Antibody replacements against a surface-adhesin protein E-like domain

The surface this antibody Fv covers is a stretch of β-strands rich in methionine and other nonpolar side chains, bordered by acidic loops and part of a helix. It belongs to a surface-adhesin protein E-like domain-containing protein from a Betaproteobacteria bacterium.

Target sequence: MKKLCALALLLTVHGAQADWVALAEQNGATFYIDLQTVTGSGELRQVWEMMDMPQPDAEGVRSVRFQMEYDCKGKRSRGLEMLAFADSMSAGKELARLGEDPEGWEDIESGSLYDKRLRAACGK

Starting Fv: VH: QVQLQQSGAELVKPGASVKLSCKASGYFFNYQSMNWVRQRPEQGLEWIGWIKPSSGDTQYNEKFKGKATLTTDTSSSTAYMQLSRLTSEDSAVYFCARYHLIDQTIYWGQGTLVTVSA VL: DIVMTQSPATLSVTPGDRVSLSCRASQSIGTNLHWYQQKSHESPRLLIKYASTLISGIPSRFSGSGSGSDFTLSINSVEPEDVGVYYCQNDGNAPWTFGAGTKLELK

Here is the predicted structure of the unmutated complex.
């Protein structure tokens, strides 16, 4: 009875690392979400996500880690923070760090990648 | 939605200057360079230059140095292009275009028609 | 500056045709080559980035290939909506440079 639960707990706590779950591939990039970072209450959720590229772009960016806020009922999103990295999976030199999107909330189109990310963050 | 919204059409006289705008929305952060492209009637696309909003750094196609001046206002997510000493050769549609890092694609504004007529 | 040469200048087709559009760079640009479609009275639309990566939302009948200095855009079964001008663009070295375009038209 307890052995299966104990094994699951050991696996989930092992290493104390971010738990990046692959959500999709789009336009040559792979998108991840770290569900352990989900916070918030009511209809609002904040979560860290990551985009990973097979090669650096023209600015030398290979991966991006970014915090999003989702309005789960209103189906809107906004960016809270972005960090760009020189290596895959948020490794290497931090090339840029940017704060909250000055434009604020953006509507999410049903069926889009943004919608898939919202559903993951909102537990749907 | 991600959008580049450009200012309206301009009708100007030879010798005048015009300042075009391109407002970005849905760009998560103002990191990526804004590019400007000219298309004269029944002709192809000509890259004018880019500006990086975070630093103000620019690069121009040599043919447009002295003609075009690129600036930004990062607080409003708006890029500007001033075209100076206009002639009939400057009559064209002017596009802004910008790579979107998270979406991994390039968005284009709708274009601004500039007509230089005596 | 890297010169991008497109051929043919005009391609007249019948719906259902398989077509190929050529783009050559004056020196090697690796895979730093993008393809755009521009329909009448519209902005350019990115079809393919880095020679072969099809952009989300672009029909799967479009594909791209090549590296170095020789690149091809293929449409495996042309549809009437594909009418327009197709541009290739160098993104490997500044300045950005475009080909003169290939006009795709119906017979």

Nothing here is measured in a laboratory: all structures and outcomes are computed. H: and L: mark the antibody's heavy and light chains, target residues have no prefix, and numbering is sequential along each chain. Each step is compared with the parent sequence, the best design up to that point.

Step 1. Neither H:N30 in CDR-H1 nor L:A94 in CDR-L3 touches the target steadily. What does H:N30Q + L:A94G do? Prediction: Binding is improved, and both replacements enter the parent sequence. H:Q30 rests against L98, while L:G94 stays out of contact. Glutamine's extra reach may explain the gain, though the replacements are not tested separately.

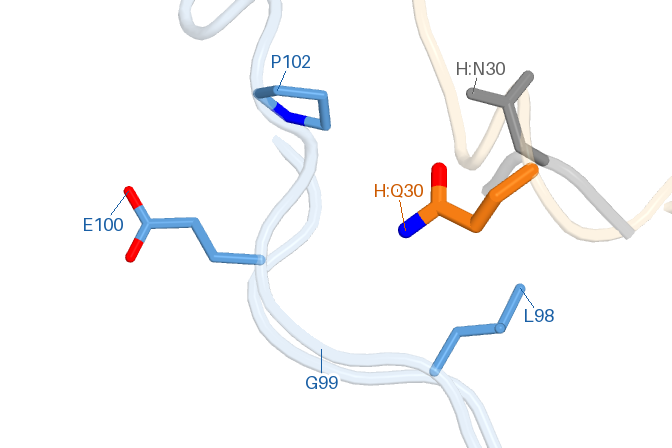
H:N30Q near L98 and G99, with the old side chain gray, the new one orange and target residues blue. Dashes in these pictures mark polar contacts in a single prediction; the description keeps to bonds found in a majority of the models.

Step 2. H:D103 in CDR-H3 lies against Y114 and hydrogen-bonds to it, with a backbone hydrogen bond to N27. How does H:D103Y fare? Prediction: The variant is far less likely to bind, by the model, and is dropped. It cannot be placed reliably on the target, so its contacts are unknown. A bulky ring may not fit where the small carboxylate meets Y114.

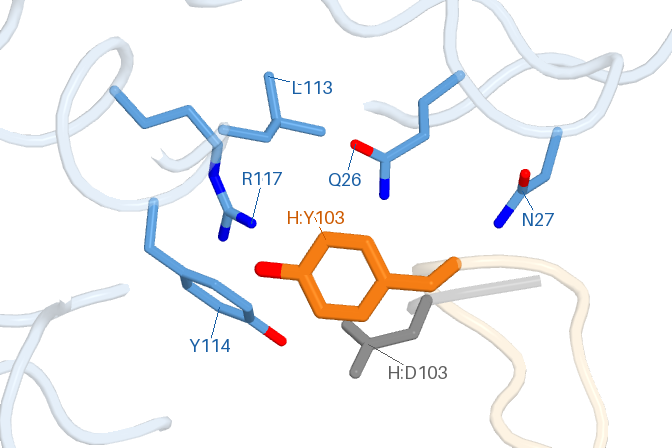
H:D103Y, laid onto the earlier design's pose, near N27 and Y114.

Step 3. H:Y27 in CDR-H1 touches M68, R78 and Y114 and hydrogen-bonds to S77 and, through the backbone, D101. H:L101 in CDR-H3 contacts M51, V64 and M82. What follows from H:Y27T + H:L101I? Prediction: The modelled interaction gets stronger, and both are kept. H:T27 touches only D101, H:I101 settles against V61 and V64, and L:Y50 reaches D57. Branched isoleucine may suit the valines better, but either replacement could be responsible.

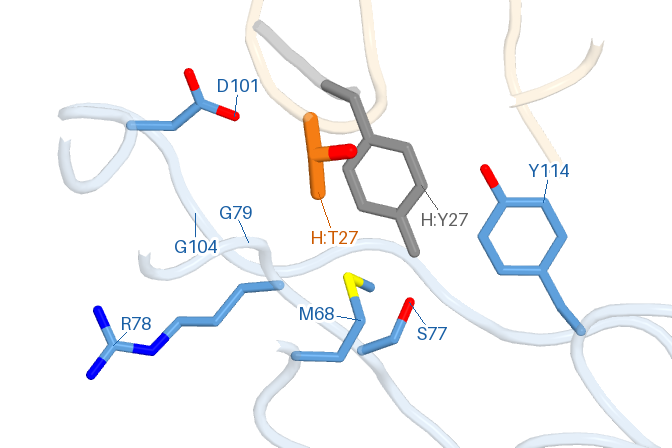
H:Y27T near M68, S77, R78 and D101.

Step 4. H:I101 sits against V61 and V64; L:Y50 in CDR-L2 touches D57 and hydrogen-bonds to the A58 backbone. What about H:I101L + L:Y50F? Prediction: Computed binding goes down sharply, and the parent sequence stands. Leucine returns to M51, V64 and M82, while phenylalanine, lacking the hydroxyl, only grazes Q55 and D57. Losing the V61 contact, the hydrogen bond or both may be the cost.

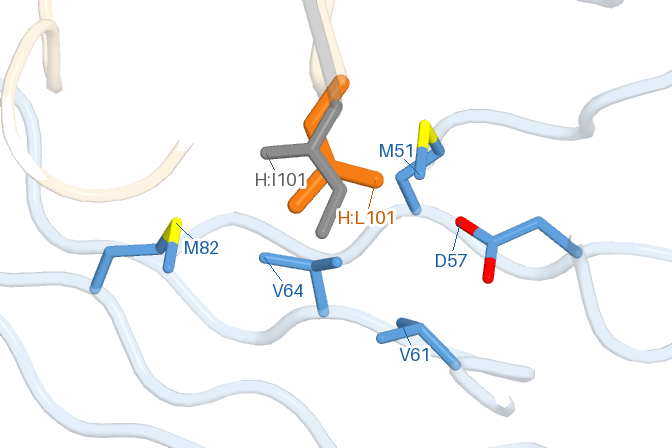
H:I101L near M51, V61, V64 and M82.

Step 5. The framework residue L:K49 touches N27 and hydrogen-bonds to its backbone. What happens with L:K49F? Prediction: This is a better predicted binder and becomes the parent sequence. Phenylalanine hardly reaches N27, but H:Y99 gains a hydrogen bond to D57, H:T27 meets M68 and H:I102 meets V64. The hydrogen bonds from L:Y50 to A58 and H:D103 to N27 disappear. The benefit seems indirect, perhaps a resettling of neighbouring loops.

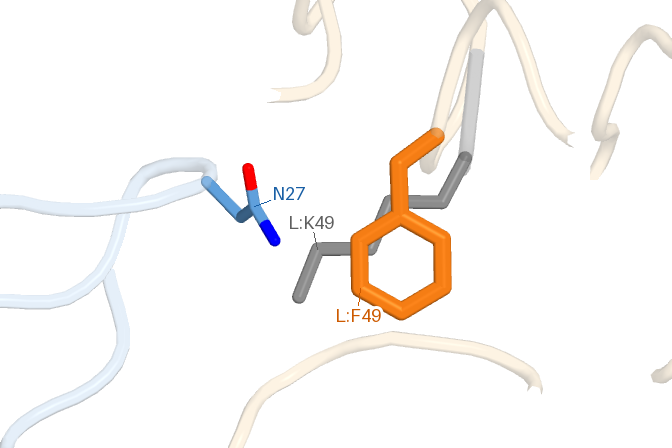
L:K49F near N27.

Step 6. L:Y50 now rests on Q55 and D57, and L:D91 in CDR-L3 brushes A58. What is the effect of L:Y50K + L:D91E? Prediction: Binding is essentially unchanged, so neither is kept. Lysine only skims D57, forming no salt bridge, and glutamate remains marginal at A58. This edge of the interface appears tolerant.

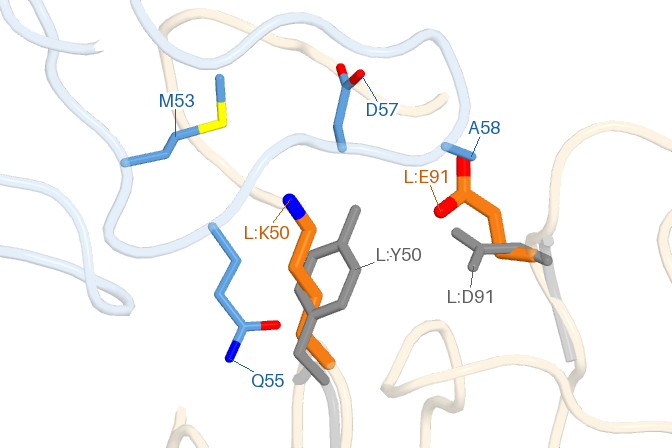
L:Y50K + L:D91E near Q55, D57 and A58.

Step 7. H:Y99 in CDR-H3 lies against D57 and hydrogen-bonds to it; L:I55 in CDR-L2 touches N27. How does H:Y99L + L:I55N compare? Prediction: The pair makes a poorer predicted binder and is discarded. L:N55 hydrogen-bonds to N27, but H:L99 has no lasting contact, and H:I101 and H:I102 slip from V61 and V64 respectively. Leucine's inability to hydrogen-bond to D57 is a plausible cause, though not an isolated one.

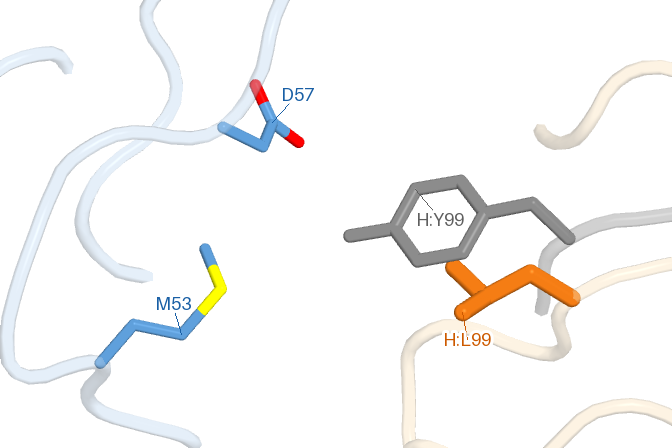
H:Y99L near M53 and D57.

Step 8. H:F28 in CDR-H1 covers F66, G79, E81, M82 and L98, with a backbone hydrogen bond to D101. What does H:F28H do? Prediction: Computed binding holds about level, and the parent sequence stays. Histidine moves toward M68, R78, E106 and Y114 and hydrogen-bonds to S77 and D101. H:F29 takes over F66, G79 and E81, so the neighbouring ring probably compensates.

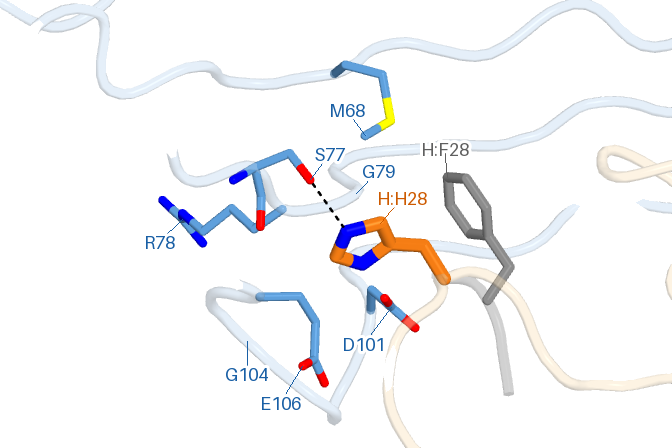
H:F28H near M68, S77, R78 and D101.

Step 9. H:Y99 offers its hydroxyl to the acidic D57. What happens with H:Y99K alone? Prediction: Binding is reduced, and tyrosine stays. Lysine merely brushes A58 and E59, and the salt bridge from H:K52 in CDR-H2 to E59 is lost. A flexible cation apparently cannot stand in for a ring that both packs and hydrogen-bonds.

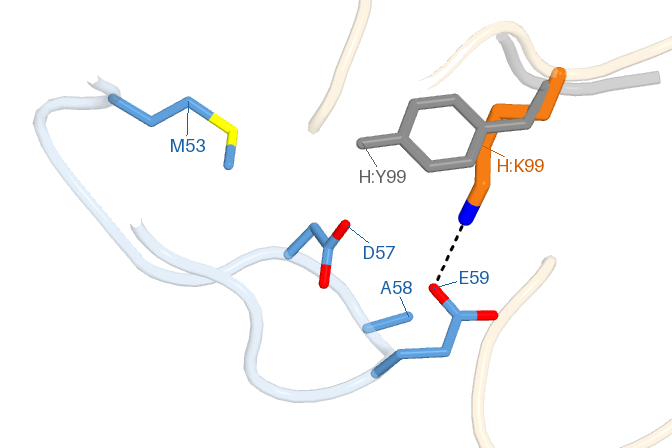
H:Y99K near D57, A58 and E59.

Step 10. H:T27 touches M68, and H:Y99 holds D57. What comes of H:T27S + H:Y99W? Prediction: The modelled interaction gets much weaker, and both are rejected. Serine trades M68 for a hydrogen bond to the G79 backbone, and tryptophan scarcely meets D57. The missing threonine methyl, the missing tyrosine hydroxyl or both could account for it.

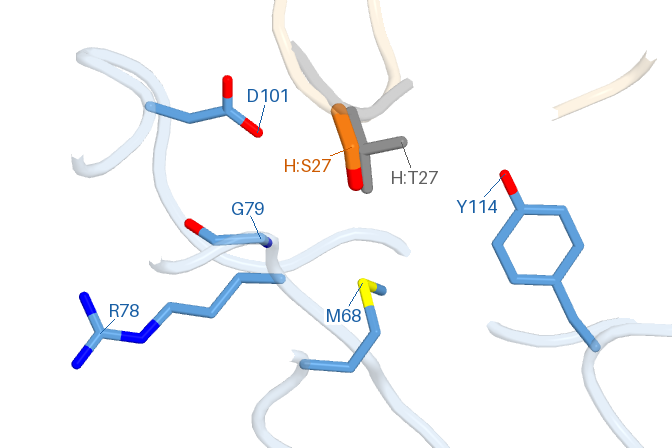
H:T27S near M68 and G79.

Step 11. H:Y31 in CDR-H1 hydrogen-bonds to E59 and lies on M82 and A96, while L:I55 touches N27. How does H:Y31K + L:I55F fare? Prediction: It is less likely to bind, by the model, and is set aside. L:F55 still touches N27, but H:K31 contacts only L98, and the H:K52 salt bridge to E59 breaks. Tyrosine likely suits this mixed nonpolar and acidic site better, although L:I55F may share the blame.

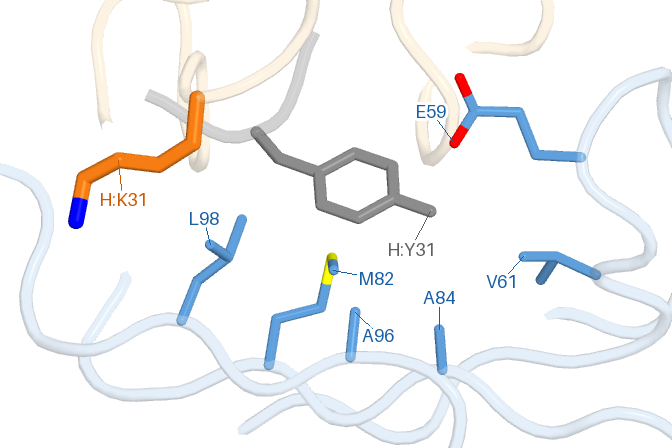
H:Y31K near E59, M82, A96 and L98.

Step 12. H:I101 nestles among M53, V61 and V64. What does H:I101F change? Prediction: Computed binding goes down, so isoleucine remains. The ring keeps V64 but leaves M53 and V61 for M82, which H:I102 no longer touches. Leucine also favors M82 over V61, suggesting that shape matters here as well as hydrophobicity.

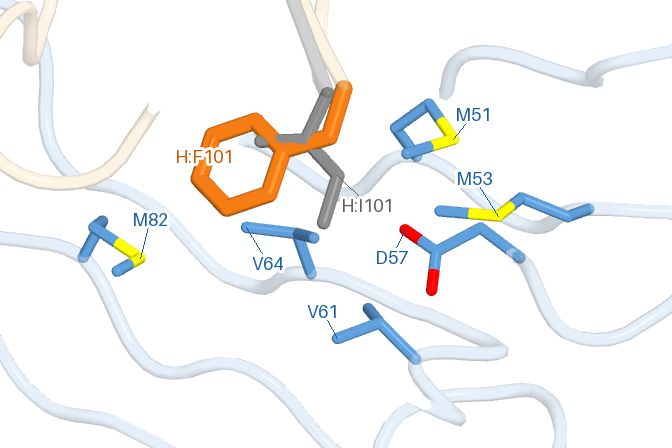
H:I101F near M53, V61, V64 and M82.

Step 13. L:N93 in CDR-L3 only grazes A58. What about L:N93I? Prediction: The modelled interaction is about as strong as before, and the replacement is not adopted. Isoleucine finds no steady partner, probably because the position lies too far out.

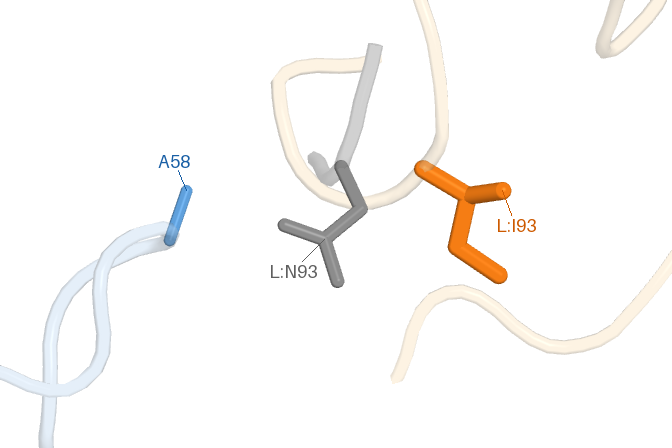
L:N93I near A58.

Step 14. H:Y99 packs against D57 and hydrogen-bonds to it. How does H:Y99R compare? Prediction: It gives a poorer predicted binder, leaving the parent sequence in place. Arginine forms salt bridges with D57 and E59, yet H:K52 loses E59, as it does with lysine here. The added charge may compete with an existing pairing while giving up the ring's packing.

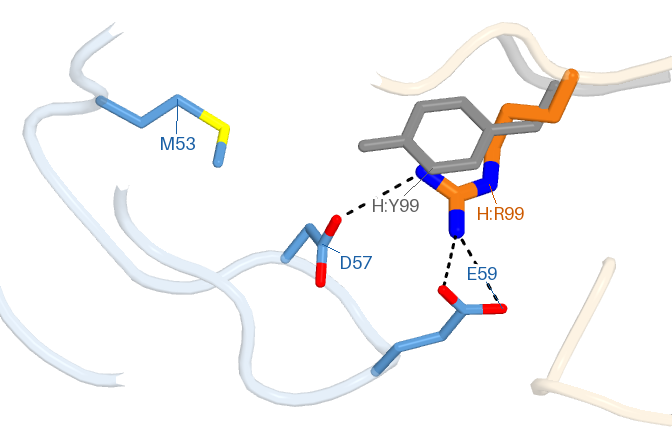
H:Y99R near D57 and E59.

Step 15. H:T105 in CDR-H3 is at the fringe of N27. What follows from H:T105D? Prediction: Binding shows no real change, and threonine is retained. Aspartate is just as distant from N27, so its charge presumably has little to act on.

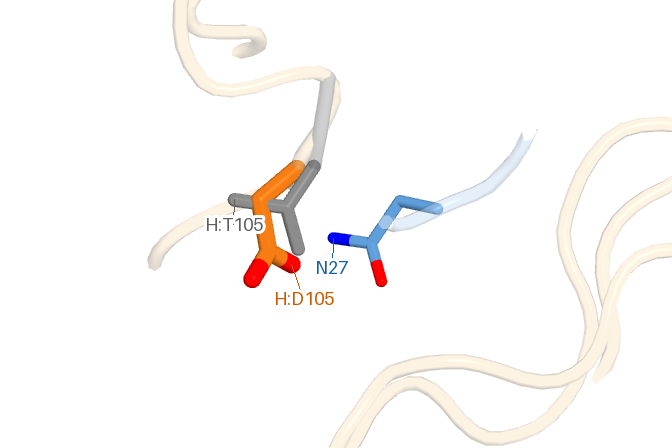
H:T105D near N27.

Step 16. L:Y50 leans on Q55 and D57. What is the effect of L:Y50N? Prediction: The variant is about as likely to bind, by the model, and is not carried forward. Asparagine hardly touches Q55, but L:T31 gains a hydrogen bond to it, which may offset the loss. As in step 6, this parent sequence seems able to spare the ring.

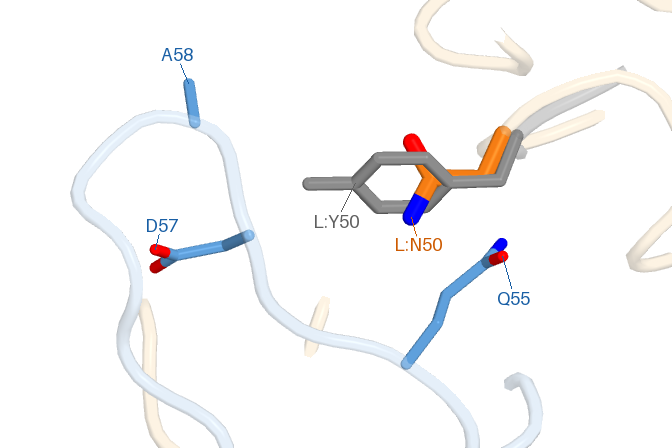
L:Y50N near Q55, D57 and A58.

The best design overall comes from step 5 and carries H:Y27T + H:N30Q + H:L101I + L:K49F + L:A94G. It is a far better predicted binder than the start, with a confidently modelled interface.

Final Fv: VH: QVQLQQSGAELVKPGASVKLSCKASGTFFQYQSMNWVRQRPEQGLEWIGWIKPSSGDTQYNEKFKGKATLTTDTSSSTAYMQLSRLTSEDSAVYFCARYHIIDQTIYWGQGTLVTVSA VL: DIVMTQSPATLSVTPGDRVSLSCRASQSIGTNLHWYQQKSHESPRLLIFYASTLISGIPSRFSGSGSGSDFTLSINSVEPEDVGVYYCQNDGNGPWTFGAGTKLELK

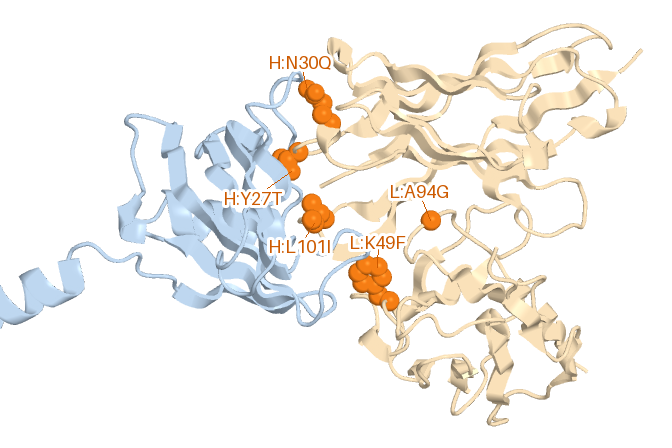
The final complex, with the target pale blue, the binder pale orange and side chains that differ from the start as orange spheres.

The predictions favor a heavy chain that lays nonpolar side chains on the strands and makes well-placed polar contacts around them. The strands want isoleucine at H:101 against M53, V61 and V64, with H:I102 alongside and an aromatic ring from CDR-H1 over F66. At the rim, the model prefers tyrosine at H:99 for D57 and aspartate at H:103 for Y114. With less isolated evidence, it also favors tyrosine at H:31 and an intact H:K52 salt bridge to E59. Phenylalanine is preferred to lysine at L:49, whereas L:93, H:105 and, in the final background, L:50 tolerate the changes tried. Avoid bulky rings at H:101 and H:103, and avoid swapping the interface tyrosines of the heavy chain for cations simply because the nearby loop is acidic.